Designing a minibinder against a histidine kinase from Thalassorhabdomicrobium marinisediminis

Target sequence: MQFSGKVEFGKLQNALDKMHFAITISNLSAPDQPLVYFNPAFQTLTGATAEHLGQNCRFLQGDTENDAARAEIRTALTEKRPTLVVLKNVHQQSGELFHNLLMLEHVGVYENAPELAVGTQFGLLPEELNDMDLPDGQVRHSVVAQVADTILRTRLQRRRIASDTAVRLLQSWSIMAAQPGPA

Starting binder sequence: SDELYRQFKTIIAFFRPLVEESGNEKLEKKFRKFLRDFDEQGPTPDTYKSLKKLFDDILDVVFNGDDD

Predicted structure:
């Protein structure tokens, strides 16, 4: 999927396009943190189309309740730390509800590079939701994070490793997008 | 600059498993040559240019090429 706006990834985009798990990149330096990139796997997972480039990812939420997860995302981005959340999303073509395990990473600002949020997403199985103990209106992030981390060490281990690779490539790209440092 | 040196070391640590897991002898030789040049020169305009080229080569071999 082509980037909208001012961020160009060069050959890295081809690598991200070929990855078998959903990747999003949002520009944290722009108002309302718009999506500047997502790959084909994200389109398959969510039903997103090119019309969703330039929008905040909230378009996936519809009328679903994600208050605890959204609060954690805001806090993690403010603190510039990684986080894991589970979001209840609506597939943009079928209208079906699904649970999206989001690994969110912050990629810092270097000269000539915008501040970015990198999300990798995985659909949860119904039985995995039972393990998260989601009481009425009282979603505890620490419990969700613990169960999500277990899933990422078991069923999703290979995809977690590939997600770590994508984040490292983007971090390397961000460092190298800075002005040549050595005089 | 100690910060620029640490940044190079961080990127090198990211590149190493990608190069090793590729099984591509040509890429491995390029990586080893870069490491020798970096050990001798540190972060210079020449080693920075080489690092960027190595990044592109890794992308070509690991994600885009058939040269495994």
């Amino acid at each position: 999927m082509q980037f909208s706006g001012k961020v160009e990834f060069g050959k890295l985009q081809n690598a991200l396009d070929k990855m078998h798990f959903a990747i999003t990149i949002s520009n944290l330096s722009a108002p309302d943190q718009p999506l500047v990139y997502f790959n084909p796997a994200f389109q398959t997972l969510t039903g997103a189309t090119a019309e969703h480039l330039g929008q905040n990812c909230r378009f996936l939420q519809g009328d679903t309740e994600n208050d605890a997860a959204r609060a954690e995302i805001r806090t993690a981005l403010t603190e510039k730390r990684p986080t894991l959340v589970v979001l209840k999303n609506v597939h943009q073509q079928s209208g079906e509800l699904f649970h999206n395990l989001l690994m969110l990473e912050h990629v810092g600002v270097y000269e000539n590079a915008p501040e970015l949020a990198v999300g990798t997403q995985f659909g949860l199985l119904p039985e995995e939701l039972n393990d998260m103990d989601l009481p009425d209106g009282q979603v505890r992030h620490s419990v969700v994070a613990q169960v999500a981390d277990t899933i990422l060490r078991t069923r999703l281990q290979r995809r977690r490793i590939a997600s770590d690779t994508a984040v490292r490539l983007l971090q390397s790209w961000s460092i190298m997008a800075a002005q040549p440092g050595p005089a | 600059s100690d910060e620029l040196y640490r940044q190079f070391k961080t990127i090198i640590a990211f590149f190493r498993p990608l190069v090793e897991e590729s099984g591509n002898e040509k890429l491995e030789k390029k990586f080893r040559k870069f490491l020798r040049d970096f050990d001798e020169q540190g972060p210079t305009p020449d080693t920075y240019k080489s690092l960027k080229k190595l990044f592109d080569d890794i992308l070509d071999v690991v994600f885009n090429g058939d040269d495994d």

Every structure and every change in binding described here comes from computation, not from measurement.

Round 1. The mutation K52P replaces a lysine in helix 3 of the binder that rests against the target's Met176. In the prediction, this variant falls far behind the parent sequence, here the starting design. It has no reliable placement on the target, so no new contacts can be assigned. Proline lacks the backbone NH that a helical hydrogen bond needs, and it probably distorts the helix that supplies most of the binder's contacts. The parent sequence stays.

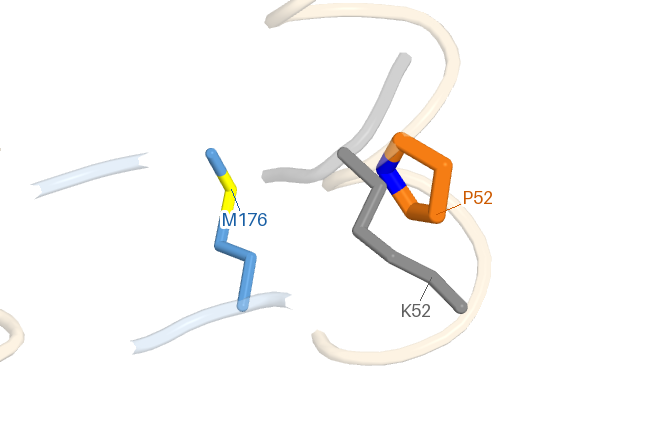
K52P near the target's Met176, with the variant laid onto the earlier design's pose, the old side chain in gray, the new one in orange and the target's residues in blue. Only one of the repeated predictions is pictured each time, with dashes for its possible hydrogen bonds; only those that persist from model to model count as bonds in the text.

Round 2. L51K changes the neighboring binder residue, a leucine that also lies against the target's Met176. The computed verdict is a loss. Again the model cannot settle on a bound arrangement. Leucine is a natural partner for the nonpolar side chain of methionine, whereas lysine likely brings a charge to a place where it is poorly solvated. The mutation is dropped.

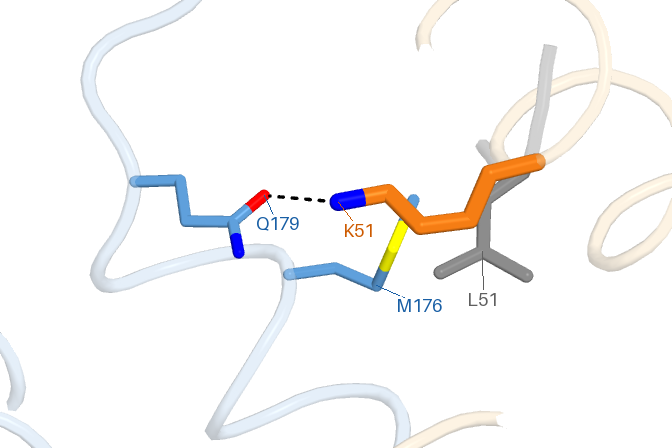
L51K, shown with Met176 and Gln179 of the target.

Round 3. P45E alters a proline early in the binder's helix 3 that only grazes the target's Pro182. With P45E, the predicted affinity of the binder for the target rises. Glu45 itself merely brushes target Pro182 and Ala183, but contacts change elsewhere. Binder Gln7 gains a hydrogen bond to target Gln179. Binder Asn64 gives up a hydrogen bond to target Lys18, makes one to the backbone of Ala15 and settles against the target's Asn14, while binder Phe55 loses touch with target Leu169. The benefit may be indirect, perhaps a small adjustment in how the helix sits. P45E joins the parent sequence.

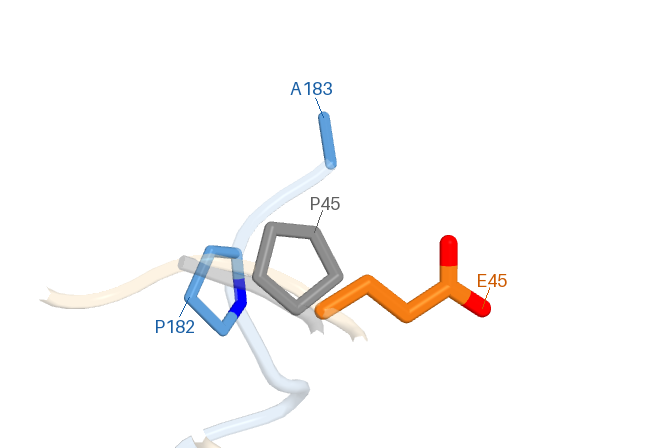
P45E beside the target's Pro182 and Ala183.

Round 4. F14Q exchanges a phenylalanine in the binder's helix 1 that lies across target Thr165, Arg168 and Leu169. The binder bearing F14Q is predicted to underperform the parent sequence by a wide margin. Gln14 keeps the contact with Arg168 and hydrogen-bonds to target Gln171, but leaves Thr165 and Leu169, which the binder's Leu18 now touches instead. Binder Leu51 also comes away from target Met176. A polar bond near solvent seems a poor trade for a ring that covers nonpolar surface, and Phe14 stays.

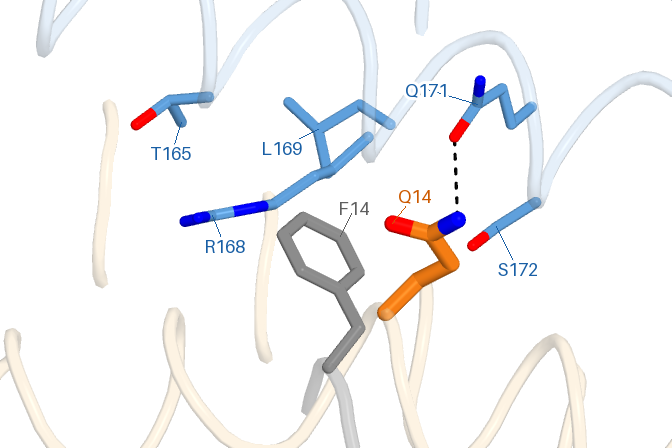
F14Q among target residues Thr165, Arg168, Leu169, Gln171 and Ser172.

Round 5. L4M/L59I changes two binder leucines. Leu4, in helix 1, touches target Gln179 and Pro182, and Leu59, in helix 3, sits against target Lys11, Leu12 and Leu169. The pair ranks below the parent sequence in predicted binding. Met4 contacts Gly181 and Pro182, and Ile59 holds Lys11 and Leu12 but no longer reaches Leu169. The binder's Tyr48, Leu51 and Asn64 each give up a contact as well. Looser packing is a plausible cause, though this round cannot divide the blame between the mutations. Neither is kept.

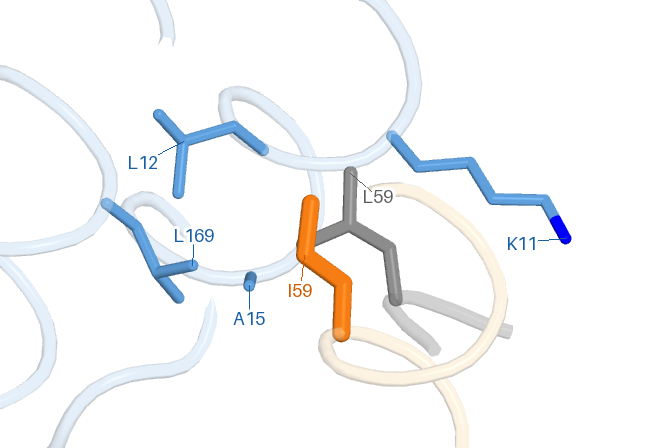
The L59I mutation of the pair, with target Lys11, Leu12, Ala15 and Leu169.

Round 6. F55Y adds a hydroxyl to a ring in the binder's helix 3 that rests on target Trp173 and Met176. The calculation returns a gain. Tyr55 retains both contacts, adds packing against target Leu169 and Ser172, and hydrogen-bonds to the backbone of Leu169. Tyrosine probably suits this site because the ring still covers the hydrophobic residues while the hydroxyl finds a partner on the target helix. The parent sequence now carries P45E/F55Y.

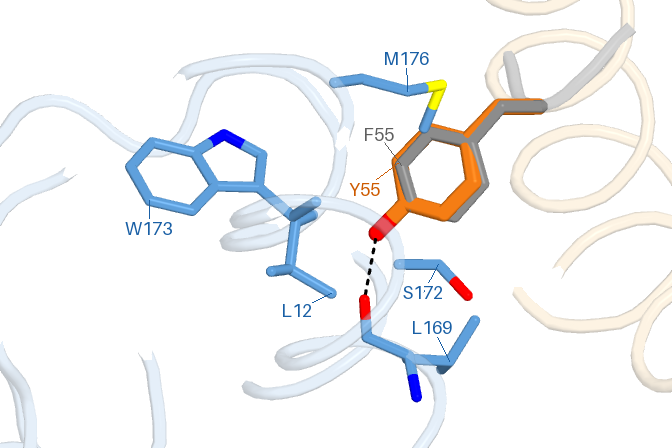
F55Y with the target's Leu12, Leu169, Ser172, Trp173 and Met176.

Round 7. F14Y makes the same chemical change at the binder's Phe14, whose ring touches target Thr165, Arg168 and Leu169. Modelled affinity falls sharply. Tyr14 abandons all three residues and lies against target Gln171 and Ile175, and binder Asn64 loses its hydrogen bonds to target Ala15 and Lys18. The original site apparently offers a hydroxyl no room or no partner, so the ring moves. The same addition can therefore help at one phenylalanine and hurt at another. F14Y is discarded.

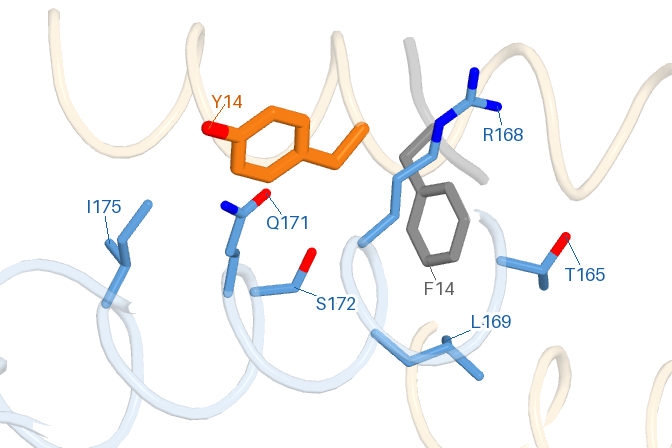
F14Y, with target Thr165, Arg168, Leu169, Gln171, Ser172 and Ile175 drawn.

Round 8. F14N puts a short amide in place of the same binder ring, the one covering target Thr165, Arg168 and Leu169. This binder is expected to bind less well than the parent sequence. The new asparagine touches Arg168 and hydrogen-bonds to its backbone and to target Gln171 and Ser172. These bonds may explain why the loss is milder than with glutamine or tyrosine. Still, all three replacements let go of Thr165 and Leu169, which suggests that nonpolar cover of this patch is what position 14 provides. The parent sequence is unchanged.

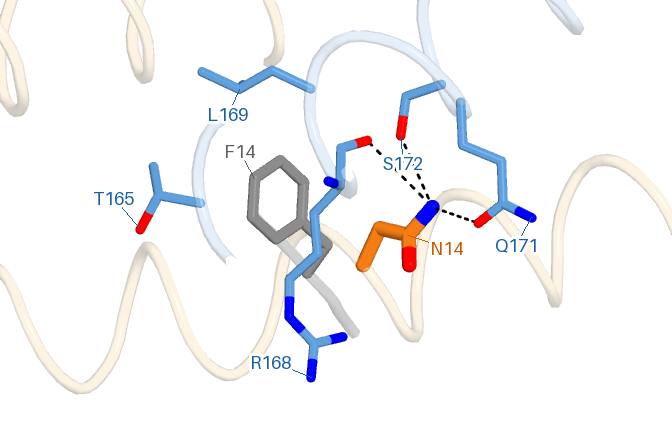
F14N alongside Thr165, Arg168, Leu169, Gln171 and Ser172 of the target.

Round 9. Y48D replaces a tyrosine in the binder's helix 3 that leans on target Met176 and Gln179 and hydrogen-bonds to the backbone of Met176. Its predicted standing is far below that of the parent sequence. Asp48 touches only target Pro182, and some distance away the binder's Phe14 slips off target Thr165 and Leu169. A short, charged side chain presumably cannot cover the methionine as a ring does. Because the ring and the hydrogen bond go together, this round does not say which matters more. Y48D is not carried forward.

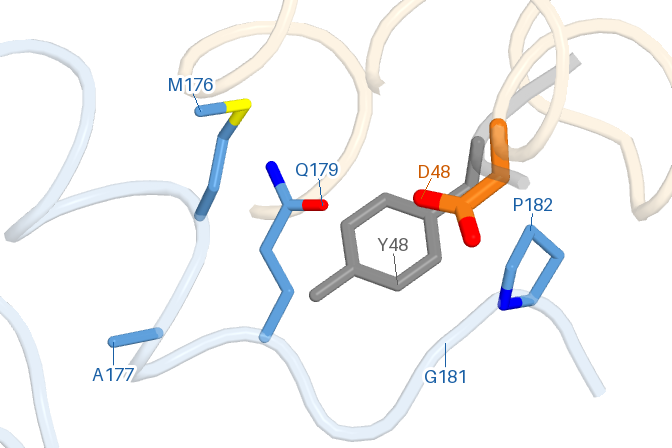
Y48D near target Met176, Ala177, Gln179, Gly181 and Pro182.

Round 10. F15I changes a phenylalanine in the binder's helix 1 that makes only glancing contact with target Ser172. The computed result is a large loss. Ile15 has no persistent contact with the target, but so small a change at the interface does not explain the outcome. One possibility is that Phe15 fills the binder's own core and holds its helices in register. Phe15 is retained.

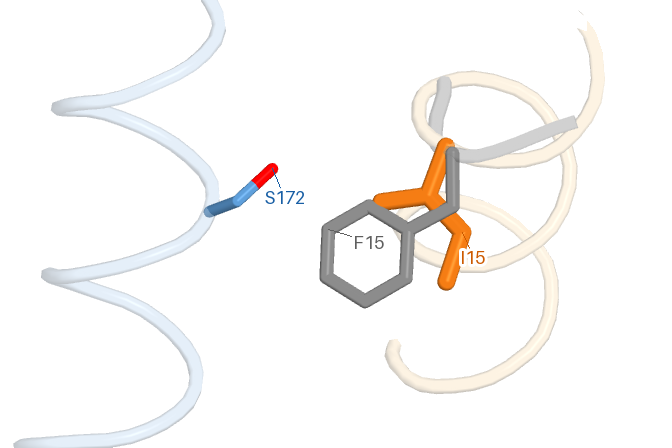
F15I and the target's Ser172.

Round 11. I11V removes one carbon from the binder's Ile11, a helix 1 residue that sits against target Ser172 and Ile175. With this mutation, predicted affinity drops. Val11 touches the same two residues, so the pattern of contacts gives no explanation. The smaller side chain may simply fill the space less snugly and bury less nonpolar surface. The parent sequence keeps Ile11.

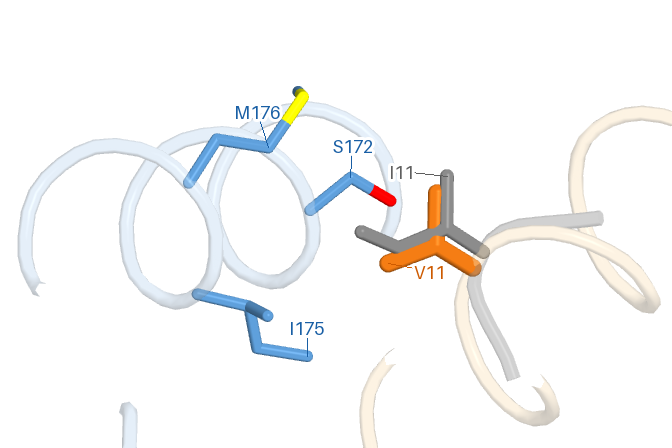
I11V with Ser172, Ile175 and Met176 of the target.

Round 12. F63V shrinks a ring late in the binder's helix 3 that spans target Ala15, Met19, Thr165 and Leu169. The variant performs much worse than the parent sequence in the model. Val63 reaches only target Ala15 and Lys18, and binder Phe14 also loses Thr165 and Leu169. Phe63 appears to bridge the N-terminal and C-terminal helical segments of the target, a distance valine is too short to cover. It may also support Phe14 on the patch they share. F63V is set aside.

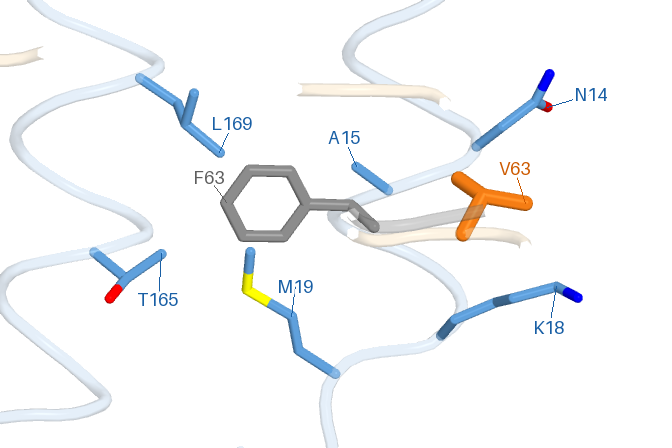
F63V among target residues Asn14, Ala15, Lys18, Met19, Thr165 and Leu169.

Round 13. L59I now comes alone, in a parent sequence containing Tyr55, where binder Leu59 still contacts target Lys11, Leu12 and Leu169. Predicted binding comes out far weaker. Ile59 keeps Lys11 and Leu169 but misses Leu12. In round 5 it missed Leu169, so in neither setting does it hold both target leucines. Isoleucine has the same atoms as leucine but branches closer to the backbone, a shape that probably fits this gap less well. Leu59 remains.

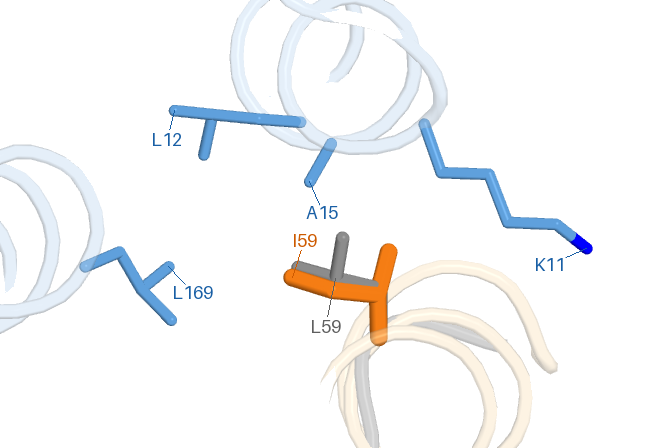
L59I as a single mutation, with the target's Lys11, Leu12, Ala15 and Leu169.

Round 14. E45F/Y55F changes binder Glu45, which skims target Pro182, and binder Tyr55, which hydrogen-bonds to the backbone of target Leu169 and touches Leu169, Ser172, Trp173 and Met176. The computed verdict is a heavy loss. The binder shifts on the target: Phe45 lands on Trp173, and Phe55 moves to Leu12, Ala162, Thr165, Ala166 and Leu169. Binder Phe14, Leu59 and Asn64 each lose an interaction. Round 6 suggests that removing the hydroxyl costs something, but earlier designs held their position with Phe55, so the new ring at position 45 may help pull the binder out of register. Both mutations are dropped.

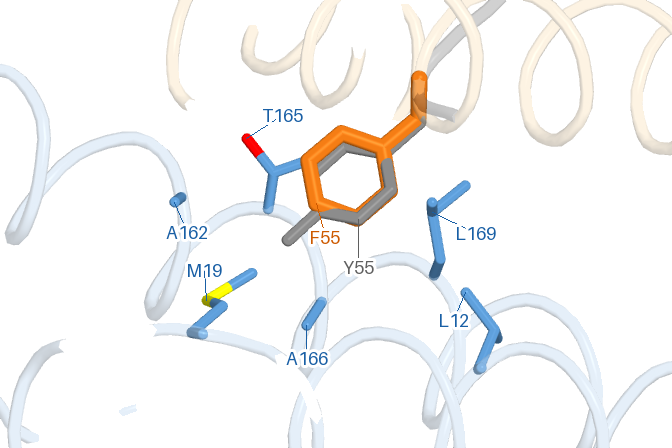
The Y55F mutation of the pair, with the old binder laid onto the new pose and target Leu12, Met19, Ala162, Thr165, Ala166 and Leu169 drawn.

Round 15. F8W/Y48F changes two aromatic residues of the binder. Phe8, in helix 1, has no lasting contact with the target, while Tyr48 rests on target Met176 and Gln179 and hydrogen-bonds to the Met176 backbone. Predicted affinity rises with this pair. Trp8 just brushes Gln179, and Phe48 keeps both packing contacts without the hydrogen bond. Binder Tyr55 stops packing against target Leu169, though it still bonds to that backbone. Taken with round 9, this suggests that position 48 needs its ring more than its hydroxyl. The contacts do not explain the gain, and neither mutation can be credited alone. Both enter the parent sequence.

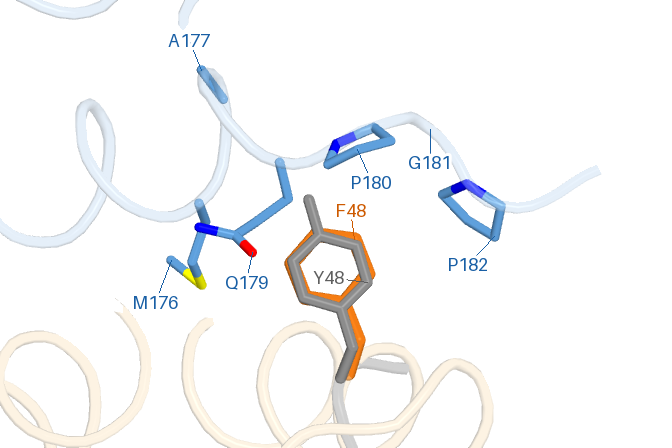
The Y48F mutation of the pair, with target Met176, Ala177, Gln179, Pro180, Gly181 and Pro182.

Round 16. K52L replaces the binder's Lys52, which by now makes only faint contact with target Met176. The binder bearing K52L is predicted to underperform the parent sequence. It docks differently, with Leu52 against target Lys11, Leu12 and Leu169, the site Leu59 occupies in the parent sequence. An additional exposed leucine may encourage a competing, less favorable arrangement. Lys52 stays.

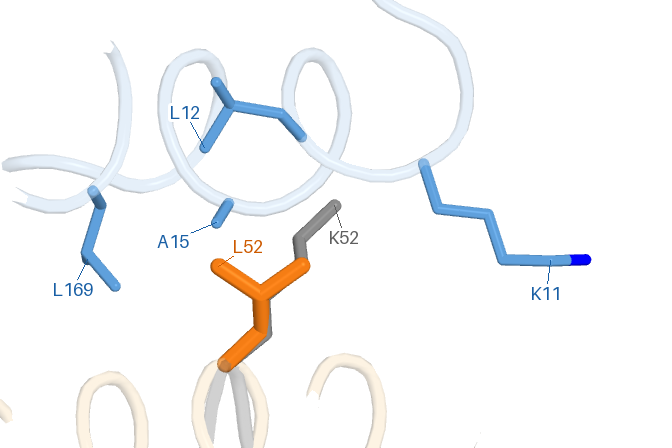
K52L, with the old binder laid onto the new pose and target Lys11, Leu12, Ala15 and Leu169 drawn.

The best design overall comes from round 15 and carries F8W/P45E/Y48F/F55Y. It is predicted to bind far better than the starting design, and its interface is modelled with confidence.

Final binder sequence: SDELYRQWKTIIAFFRPLVEESGNEKLEKKFRKFLRDFDEQGPTEDTFKSLKKLYDDILDVVFNGDDD

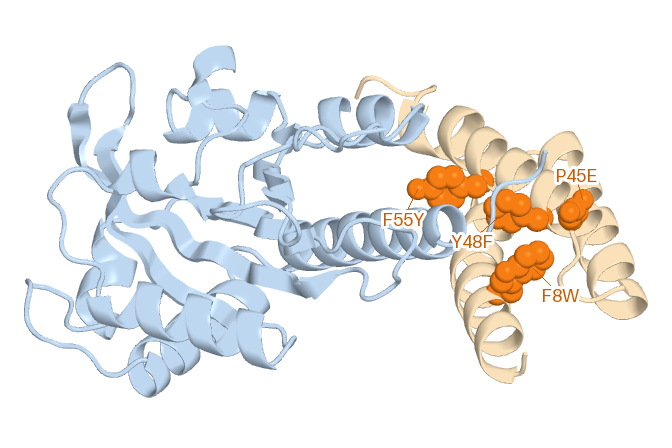
The whole final complex, with the target in pale blue, the binder in pale orange and the side chains that differ from the start as orange spheres.

For this target, the predictions favor a binder that lays large nonpolar side chains along the helix from Thr165 to Met176 and bridges to the segment from Lys11 to Met19. In the binder's helix 1, that means phenylalanine at 14, over target Thr165, Arg168 and Leu169, and isoleucine at 11, against Ser172 and Ile175. In helix 3, it means a ring at 48 and leucine at 51 around target Met176, with leucine at 59 and phenylalanine at 63 joining the two segments. Position 55 does best as tyrosine, which combines packing on Trp173 and Met176 with a hydrogen bond to the Leu169 backbone. At the edge, binder Asp60 forms a salt bridge with target Lys11 and binder Asn64 hydrogen-bonds to Ala15 and Lys18, although no round tests either residue. Glu45 and Phe15 are favored despite having little contact with the target.

The predictions argue against proline in the middle of helix 3, charge at 48 or 51, an amide or hydroxyl at 14, and smaller or differently branched side chains at 11, 15, 59 and 63. Added hydrophobic residues at 52, and possibly at 45, also call for caution, since both accompany a displaced binder and weaker predicted binding.